# Mutations in a minibinder against DinB

The target was the damage-inducible protein DinB from the Bacteroidota/Chlorobiota group.

Target sequence: MIALKKQYRLTQQARVELLNYCGTIKPEDLHKEIAGFNDSTIAGMLLHIANTYHFWLKRFAGKQEFEYFDEKNISDINDMKKIFELTDKLVMSFLNSYPYHTTRIKGEIFWLKTDKTFNVLELFTHVLTHEFHHKGQIMTMTRILGYTPVDADIIQFN

Starting binder sequence: SEELDEEDLEVLLYQMQQMQKYMRENGGDNPDAYREAMKFMMQLFKALFGDNEEEFAEFLAKAMKQ

Structure prediction before any mutation:
């Protein structure tokens, strides 16, 4: 389990860099619909990342209800940062509650009206992978809007 | 740094393979998504193995074999 906590801490660091970058673009552009992404917005995509963490770790695994975060409640990037602070607490609570990555968790997938069973590693890997996939999409969306991402990478592309 | 055992390496291999599979199935035309996943794996390797390039190369070779 120490490896999974380290993985999440690296994810937090990458996300801080992404959120700081998003804080440097025009606030109105965070809500600009982009046709190549089914009219998604950067703010909407960031919330989709957070909502996926909360569905799998809070509702599915933790058996707790939550209200999906809504873009209408996002005025600026600071609102988004607060949501990810809640997400960080949720993830650390999940990892602390399940010291063995092989522990099986049964939960309801409400849109299928059925129960599914996944282990801790499967759930954690999915939500991390989902975040990095959508981080890539967010970077593409900002390039479409004419921004150049701040270089926060260890490896620089020339 | 903390010691990694065989189980930790199996976990990392599984996760790398799942990330590659996800990217092929959901974002194959998005080079930024592949770059972010590879960058994360390299940062994770550095955090877990230090700068041991030989162990990283061996891990990558195992991950690419199936």

All structures and effects on binding described here were computed by a structure prediction model, and none was measured in a laboratory.

## Outer positions on the two helices

Round 1 introduced Val11Leu+Arg35Gln into the starting binder. Val11, in helix 1, rested against target His101 and Leu121, while Arg35, in helix 2, lay near the similarly charged target Arg143. The pair was predicted to be tolerated but brought no gain and was not kept. Leu11 had the same partners as valine, and Gln35 made no stable contact.

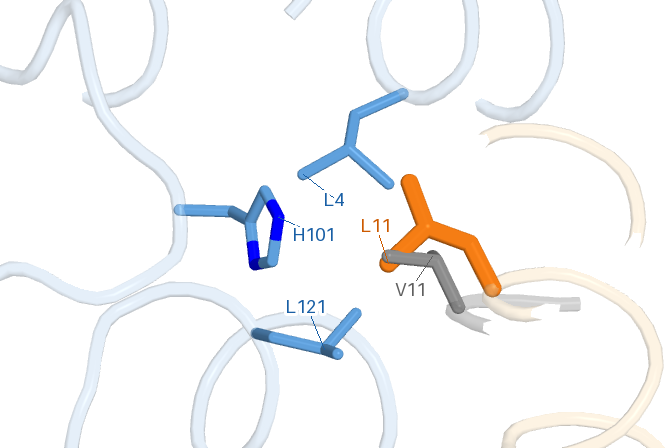
Val11Leu, with the old side chain in gray, the new one in orange, and target Leu4, His101 and Leu121 in blue. In every panel, a dashed line is a polar contact in that particular model; a bond that most other predictions lack is treated as absent in the text.

In round 2, Arg35Ile alone removed the positive charge beside target Arg143. The predicted effect was neutral, and the starting design stayed in place. Ile35 only grazed target Ile154. Both replacements of Arg35 had now brought no benefit, suggesting that the repulsion cost little.

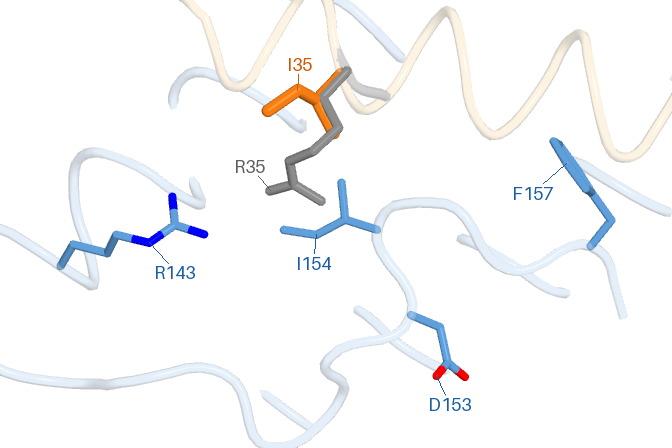
Arg35Ile with target Arg143, Asp153, Ile154 and Phe157.

Leu48Trp, in round 3, enlarged a helix 2 residue that leaned on target Lys6. It was predicted to be tolerated, without improving on the start. Trp48 met target Ala3 instead, and the binder shifted, gaining contact with target Glu122 while its Tyr22 and Met23 lost contacts with target Thr129 and His133, respectively. Gains and losses may have cancelled.

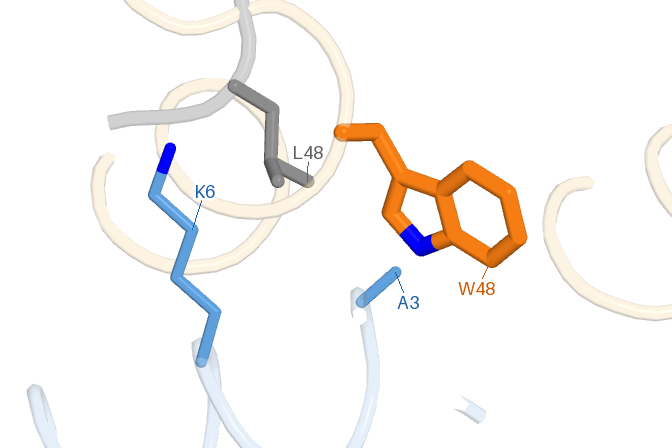
Leu48Trp with target Ala3 and Lys6.

## The middle of helix 1

Round 4 tested Leu12Val at a position that only brushed target Gln7. The predicted effect was negative, and the mutation was dropped. Val12 touched Gln7 just as lightly, so the contacts did not explain the result. The lower helix propensity of valine may have contributed.

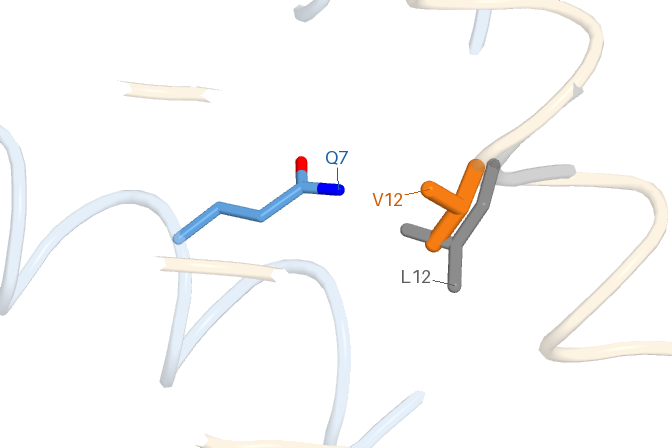
Leu12Val with target Gln7.

Round 5 combined Val11Arg+Gln15Asn. Val11 sat against target His101 and Leu121, and Gln15 hydrogen-bonded to target Gln7 and Thr125 while packing against Leu121 and Thr125. The combination was predicted to be severely damaging. The binder could no longer be placed on the target with confidence. Either a charge at a largely nonpolar contact or a shorter side chain at position 15 could have been responsible.

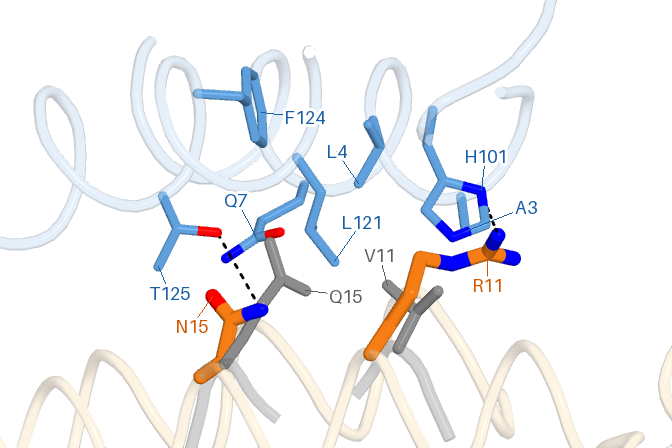
Val11Arg+Gln15Asn with target residues including Gln7, His101, Leu121 and Thr125.

Round 6 applied Gln15Asn alone, shortening the link between target Gln7 and Thr125 by one methylene group. The predicted effect was strongly negative, again with no reliable binding arrangement. This mutation was thus sufficient for a large loss, probably because the shorter amide could not reach both partners.

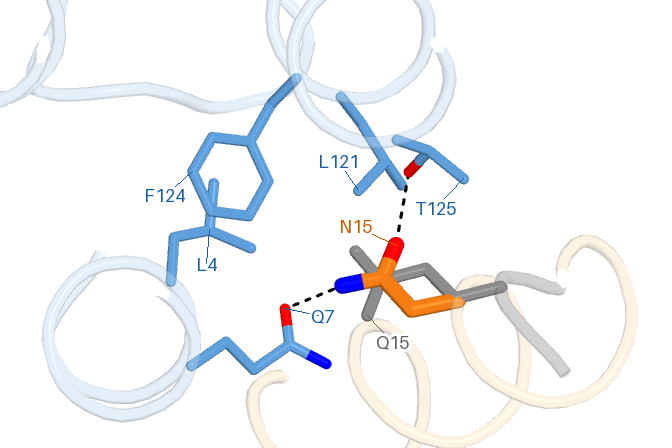
Gln15Asn with target Leu4, Gln7, Leu121, Phe124 and Thr125.

In round 7, Gln15Lys+Leu48Met replaced the same bridging glutamine and the leucine beside target Lys6. The pair was predicted to be highly damaging, so the start remained the best design so far. The modelled placement was too uncertain to assign contacts. Lysine is long enough but adds a charge and cannot accept hydrogen bonds through its side chain, a plausible cause, although its effect was not separated from that of Leu48Met.

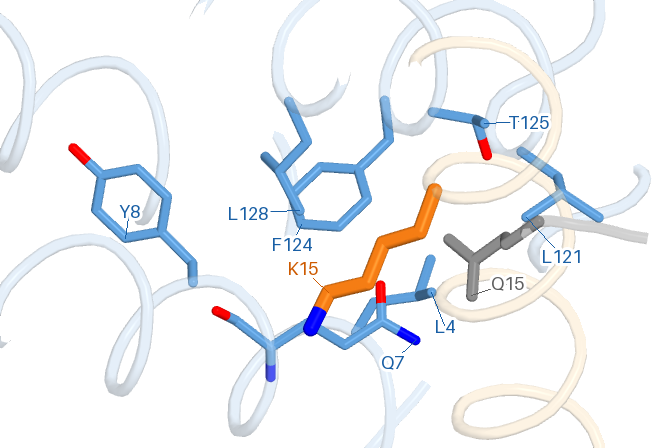
Gln15Lys, laid onto the earlier design's pose, with target residues including Gln7, Leu121 and Thr125.

## The connecting loop and helix 1

Round 8 made Asn30Glu in the loop between the helices, where asparagine hydrogen-bonded to target Thr140. The mutation was predicted to be strongly advantageous, and this variant became the best design so far. Glu30 lay against target Phe37 and hydrogen-bonded to target Gln137. The binder also moved, bringing its Asp8 to the backbone of target Met1 and Ile2 and drawing its Gln18 away from target Thr125. The longer side chain may have favored a better overall seating.

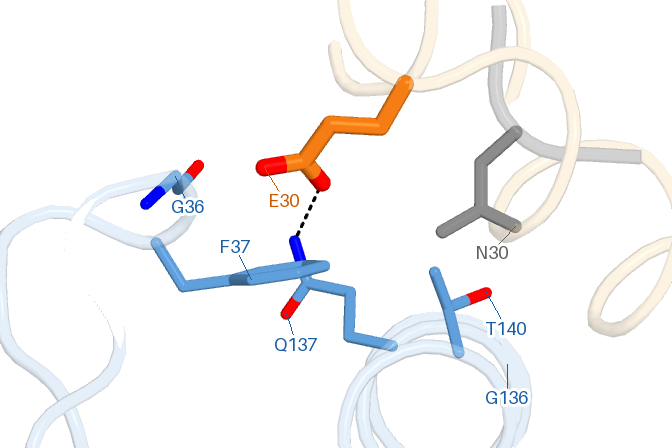
Asn30Glu with target Gly36, Phe37, Gly136, Gln137 and Thr140.

With Glu30 carried forward, round 9 tested Gln15Ser. Gln15 still bonded to target Gln7 and Thr125 and packed against Leu121 and Thr125. A large negative effect was predicted. Ser15 retained only the bond to Gln7, and the binder shifted. As with asparagine, the side chain was probably too short to serve both sides of the site.

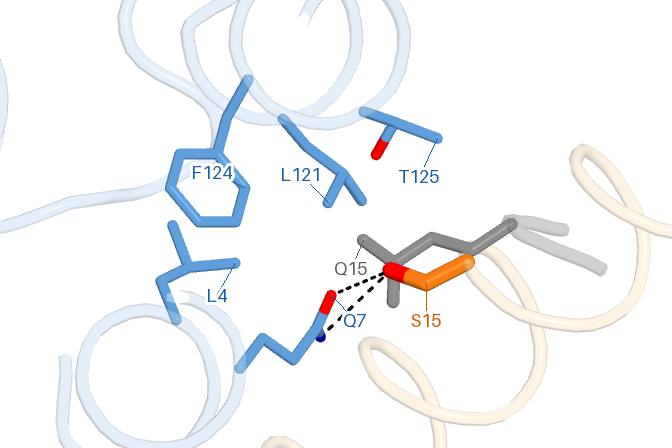
Gln15Ser with target Leu4, Gln7, Leu121, Phe124 and Thr125.

## The surface around target Phe132 and the target's N terminus

Round 10 paired Asp8Glu+Phe40Met. Asp8 hydrogen-bonded to the backbone of target Met1 and Ile2, and Phe40, in helix 2, contacted target Phe132, Lys135, Met139 and Ile155. The predicted effect was neutral, and neither mutation was retained. Glu8 kept the packing without the hydrogen bonds, while Met40 kept every partner except Ile155. A flexible nonpolar chain seemed able to cover much of the ring's site.

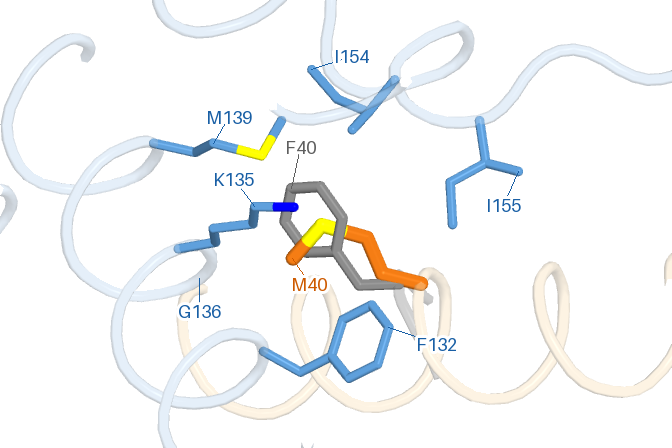
Phe40Met with target residues including Phe132, Lys135, Met139 and Ile155.

In round 11, Asp5Lys+Asp32Asn replaced two acidic residues that lightly touched target Met1 and Thr140, respectively. Together they were predicted to be severely damaging. Lys5 found no lasting partner, whereas Asn32 met target Gly136 and hydrogen-bonded to Thr140. The binder shifted and lost its Asp8 hydrogen bonds. The altered charge or seating may have outweighed the new bond, but neither mutation was tested alone.

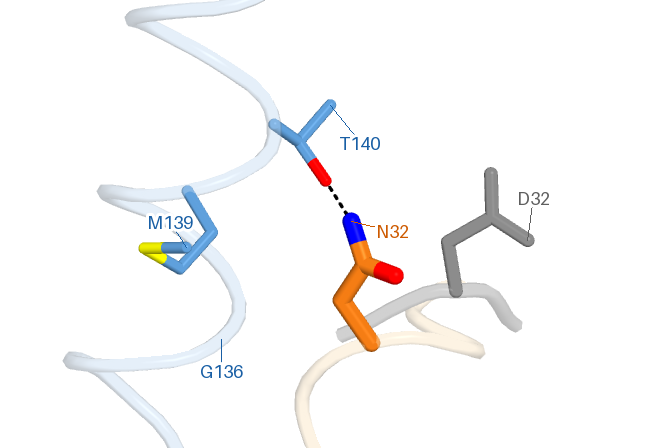
Asp32Asn, with the old binder laid onto the new pose, beside target Gly136, Met139 and Thr140.

Asp32Thr+Phe40Tyr followed in round 12, changing the aspartate near target Thr140 and the ring against target Phe132, Lys135, Met139 and Ile155. The predicted effect was strongly negative. Thr32 skimmed target Thr140 and Arg143, Tyr40 lost Met139 and Ile155, and the Asp8 bonds disappeared. A poorly accommodated hydroxyl at position 40 was one possible cause, and the loss of Asp32, shared with round 11, was another.

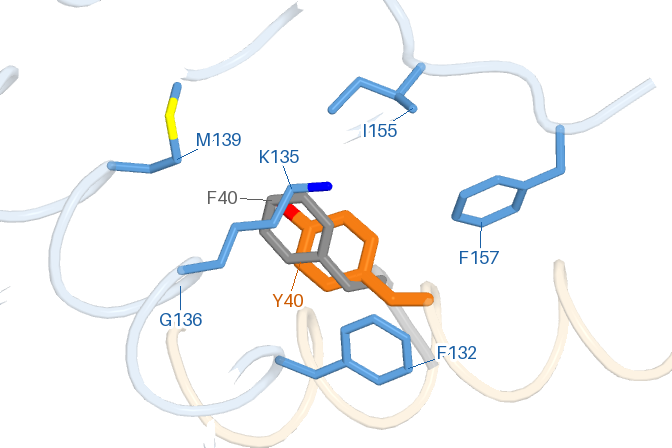
Phe40Tyr with target residues including Phe132, Lys135, Met139 and Ile155.

Round 13 introduced Met23Ile+Ala37Ile. Met23, in helix 1, lay against target Phe132, and Ala37, in helix 2, against target His133. This pair was predicted to be highly damaging. Ile23 had no consistent contact, while Ile37 touched both target residues in a shifted pose. Branched side chains may have lacked reach at position 23 or crowded position 37.

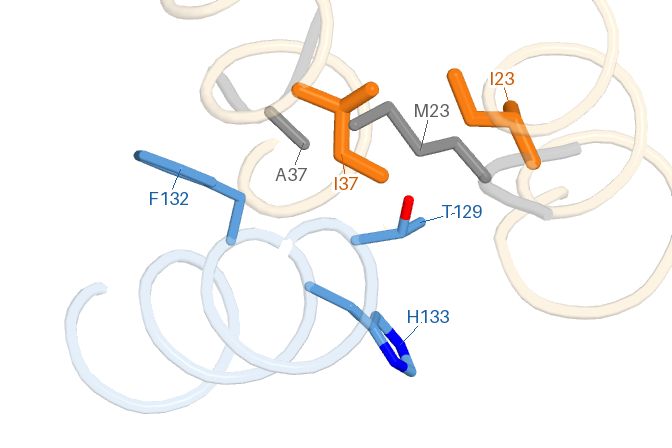
Met23Ile+Ala37Ile, with the old binder laid onto the new pose, beside target Thr129, Phe132 and His133.

Round 14 isolated Asp8Glu, lengthening the side chain that bonded to the backbone of target Met1 and Ile2. The predicted effect was large and negative. Glu8 made no stable contact, and binder Met19, Glu30 and Ala37 lost their packing with target Phe132, Phe37 and His133, respectively. The same mutation had been tolerated alongside Phe40Met, so its effect appeared to depend on context, for reasons the contacts left unclear.

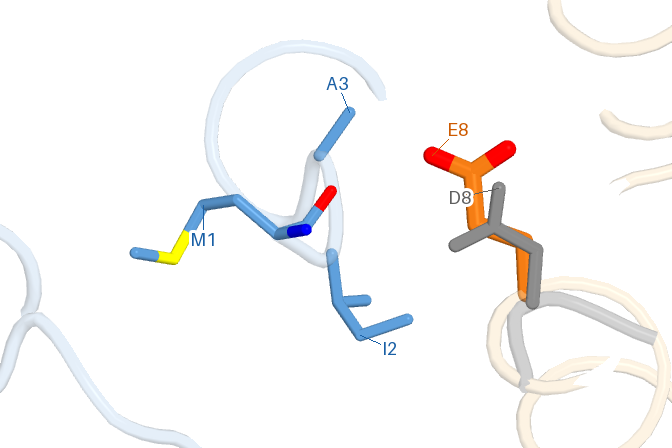
Asp8Glu with target Met1, Ile2 and Ala3.

## Helix 2 near the target's first helix, and the start of binder helix 1

Round 15 tested Leu44Met+Leu48Phe. Leu44 sat among target Gln7, Leu10, Phe132 and Phe157, and Leu48 covered target Lys6, Gln7 and Leu10. The mutations were predicted to be severely damaging as a pair. In the shifted complex, Met44 only grazed Gln7 and Phe48 moved to target Ala3. Loss of the packing around target Leu10 was a likely reason.

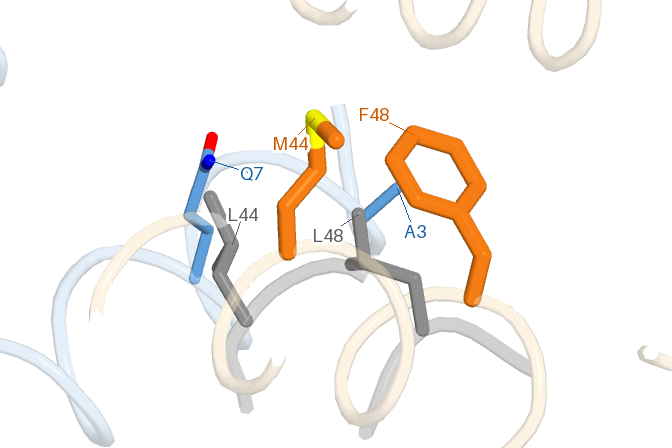
Leu44Met+Leu48Phe, with the old binder laid onto the new pose, beside target Ala3 and Gln7.

In round 16, Phe40His put a smaller, more polar ring at the position contacting target Phe132, Lys135, Met139 and Ile155. It was predicted to be tolerated, leaving the Asn30Glu variant as the best design so far. His40 held on to Phe132 and Lys135, which may have been enough. The Asp8 hydrogen bonds were lost here too, so their absence alone could not explain the earlier setbacks.

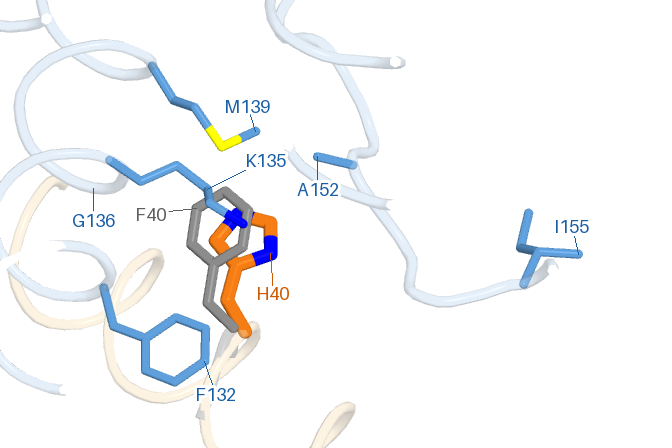
Phe40His with target residues including Phe132, Lys135, Met139 and Ile155.

Round 17 combined Asp8Met+Leu44Trp, replacing the aspartate bonded to target Met1 and Ile2 and the leucine among target Gln7, Leu10, Phe132 and Phe157. The predicted effect was positive, and the variant became the best design so far. Trp44 kept all four partners, reached target Leu128, and hydrogen-bonded to target Thr11 and the backbone of Gln7. Met8 rested on target Ala3, and binder Phe40 gained target Ala14 and Phe157 while losing Met139. Tryptophan probably filled the partly polar pocket more completely, although the gain could be assigned only to the pair.

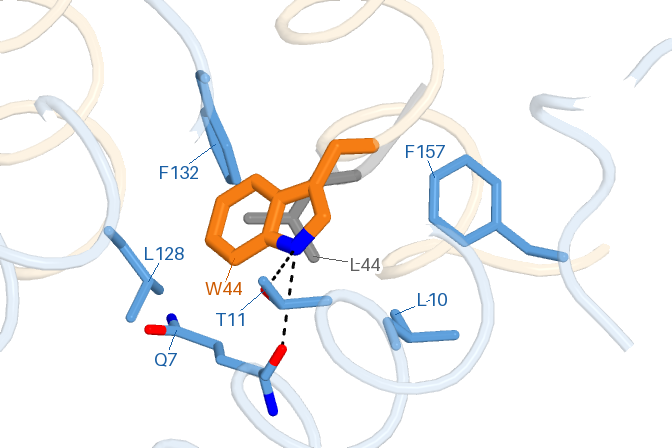
Leu44Trp with target Gln7, Leu10, Thr11, Leu128, Phe132 and Phe157.

On that background, round 18 made Val11Ile, adding one carbon to the side chain against target His101 and Leu121. Essentially no change was predicted, and valine was retained. Ile11 had the same partners, as Leu11 had earlier, suggesting that extra nonpolar bulk had little to gain there.

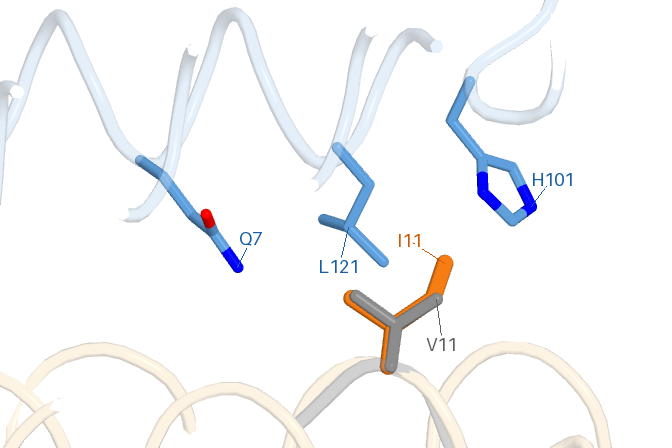
Val11Ile with target Gln7, His101 and Leu121.

## The whole interface

The best design overall came from round 17. It carried Asp8Met+Asn30Glu+Leu44Trp and was predicted to be far better than the start.

Final binder sequence: SEELDEEMLEVLLYQMQQMQKYMRENGGDEPDAYREAMKFMMQWFKALFGDNEEEFAEFLAKAMKQ

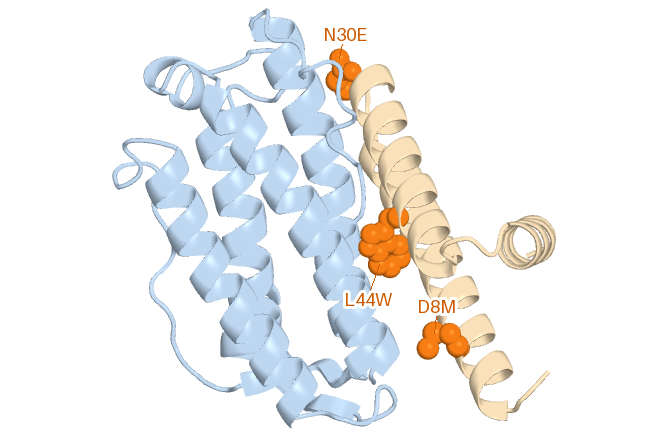
The final complex, with the target in pale blue, the binder in pale orange, and the side chains of Met8, Glu30 and Trp44 as orange spheres.

On helix 1, the predictions favored glutamine at position 15, with the length and neutral amide to link target Gln7 and Thr125. A modest nonpolar residue sufficed at position 11, beside target His101 and Leu121. In the loop, they favored glutamate at position 30, the only single mutation to bring a gain. Its contact with target Phe37 persisted in the final design, although its bond to target Gln137 did not.

On helix 2, the predictions favored tryptophan at position 44, packing between target Leu10, Leu128, Phe132 and Phe157 and bonding to Thr11, when accompanied by methionine at binder position 8. Position 40 accepted phenylalanine or histidine against target Phe132 and Lys135, as well as methionine in one pairing.

The predictions argued against replacing Gln15, and against Leu12Val or Asp8Glu alone. They also disfavored the pairs that removed Asp32, placed isoleucine at positions 23 and 37, or combined Met44 with Phe48, although the responsible member of each pair remained unresolved.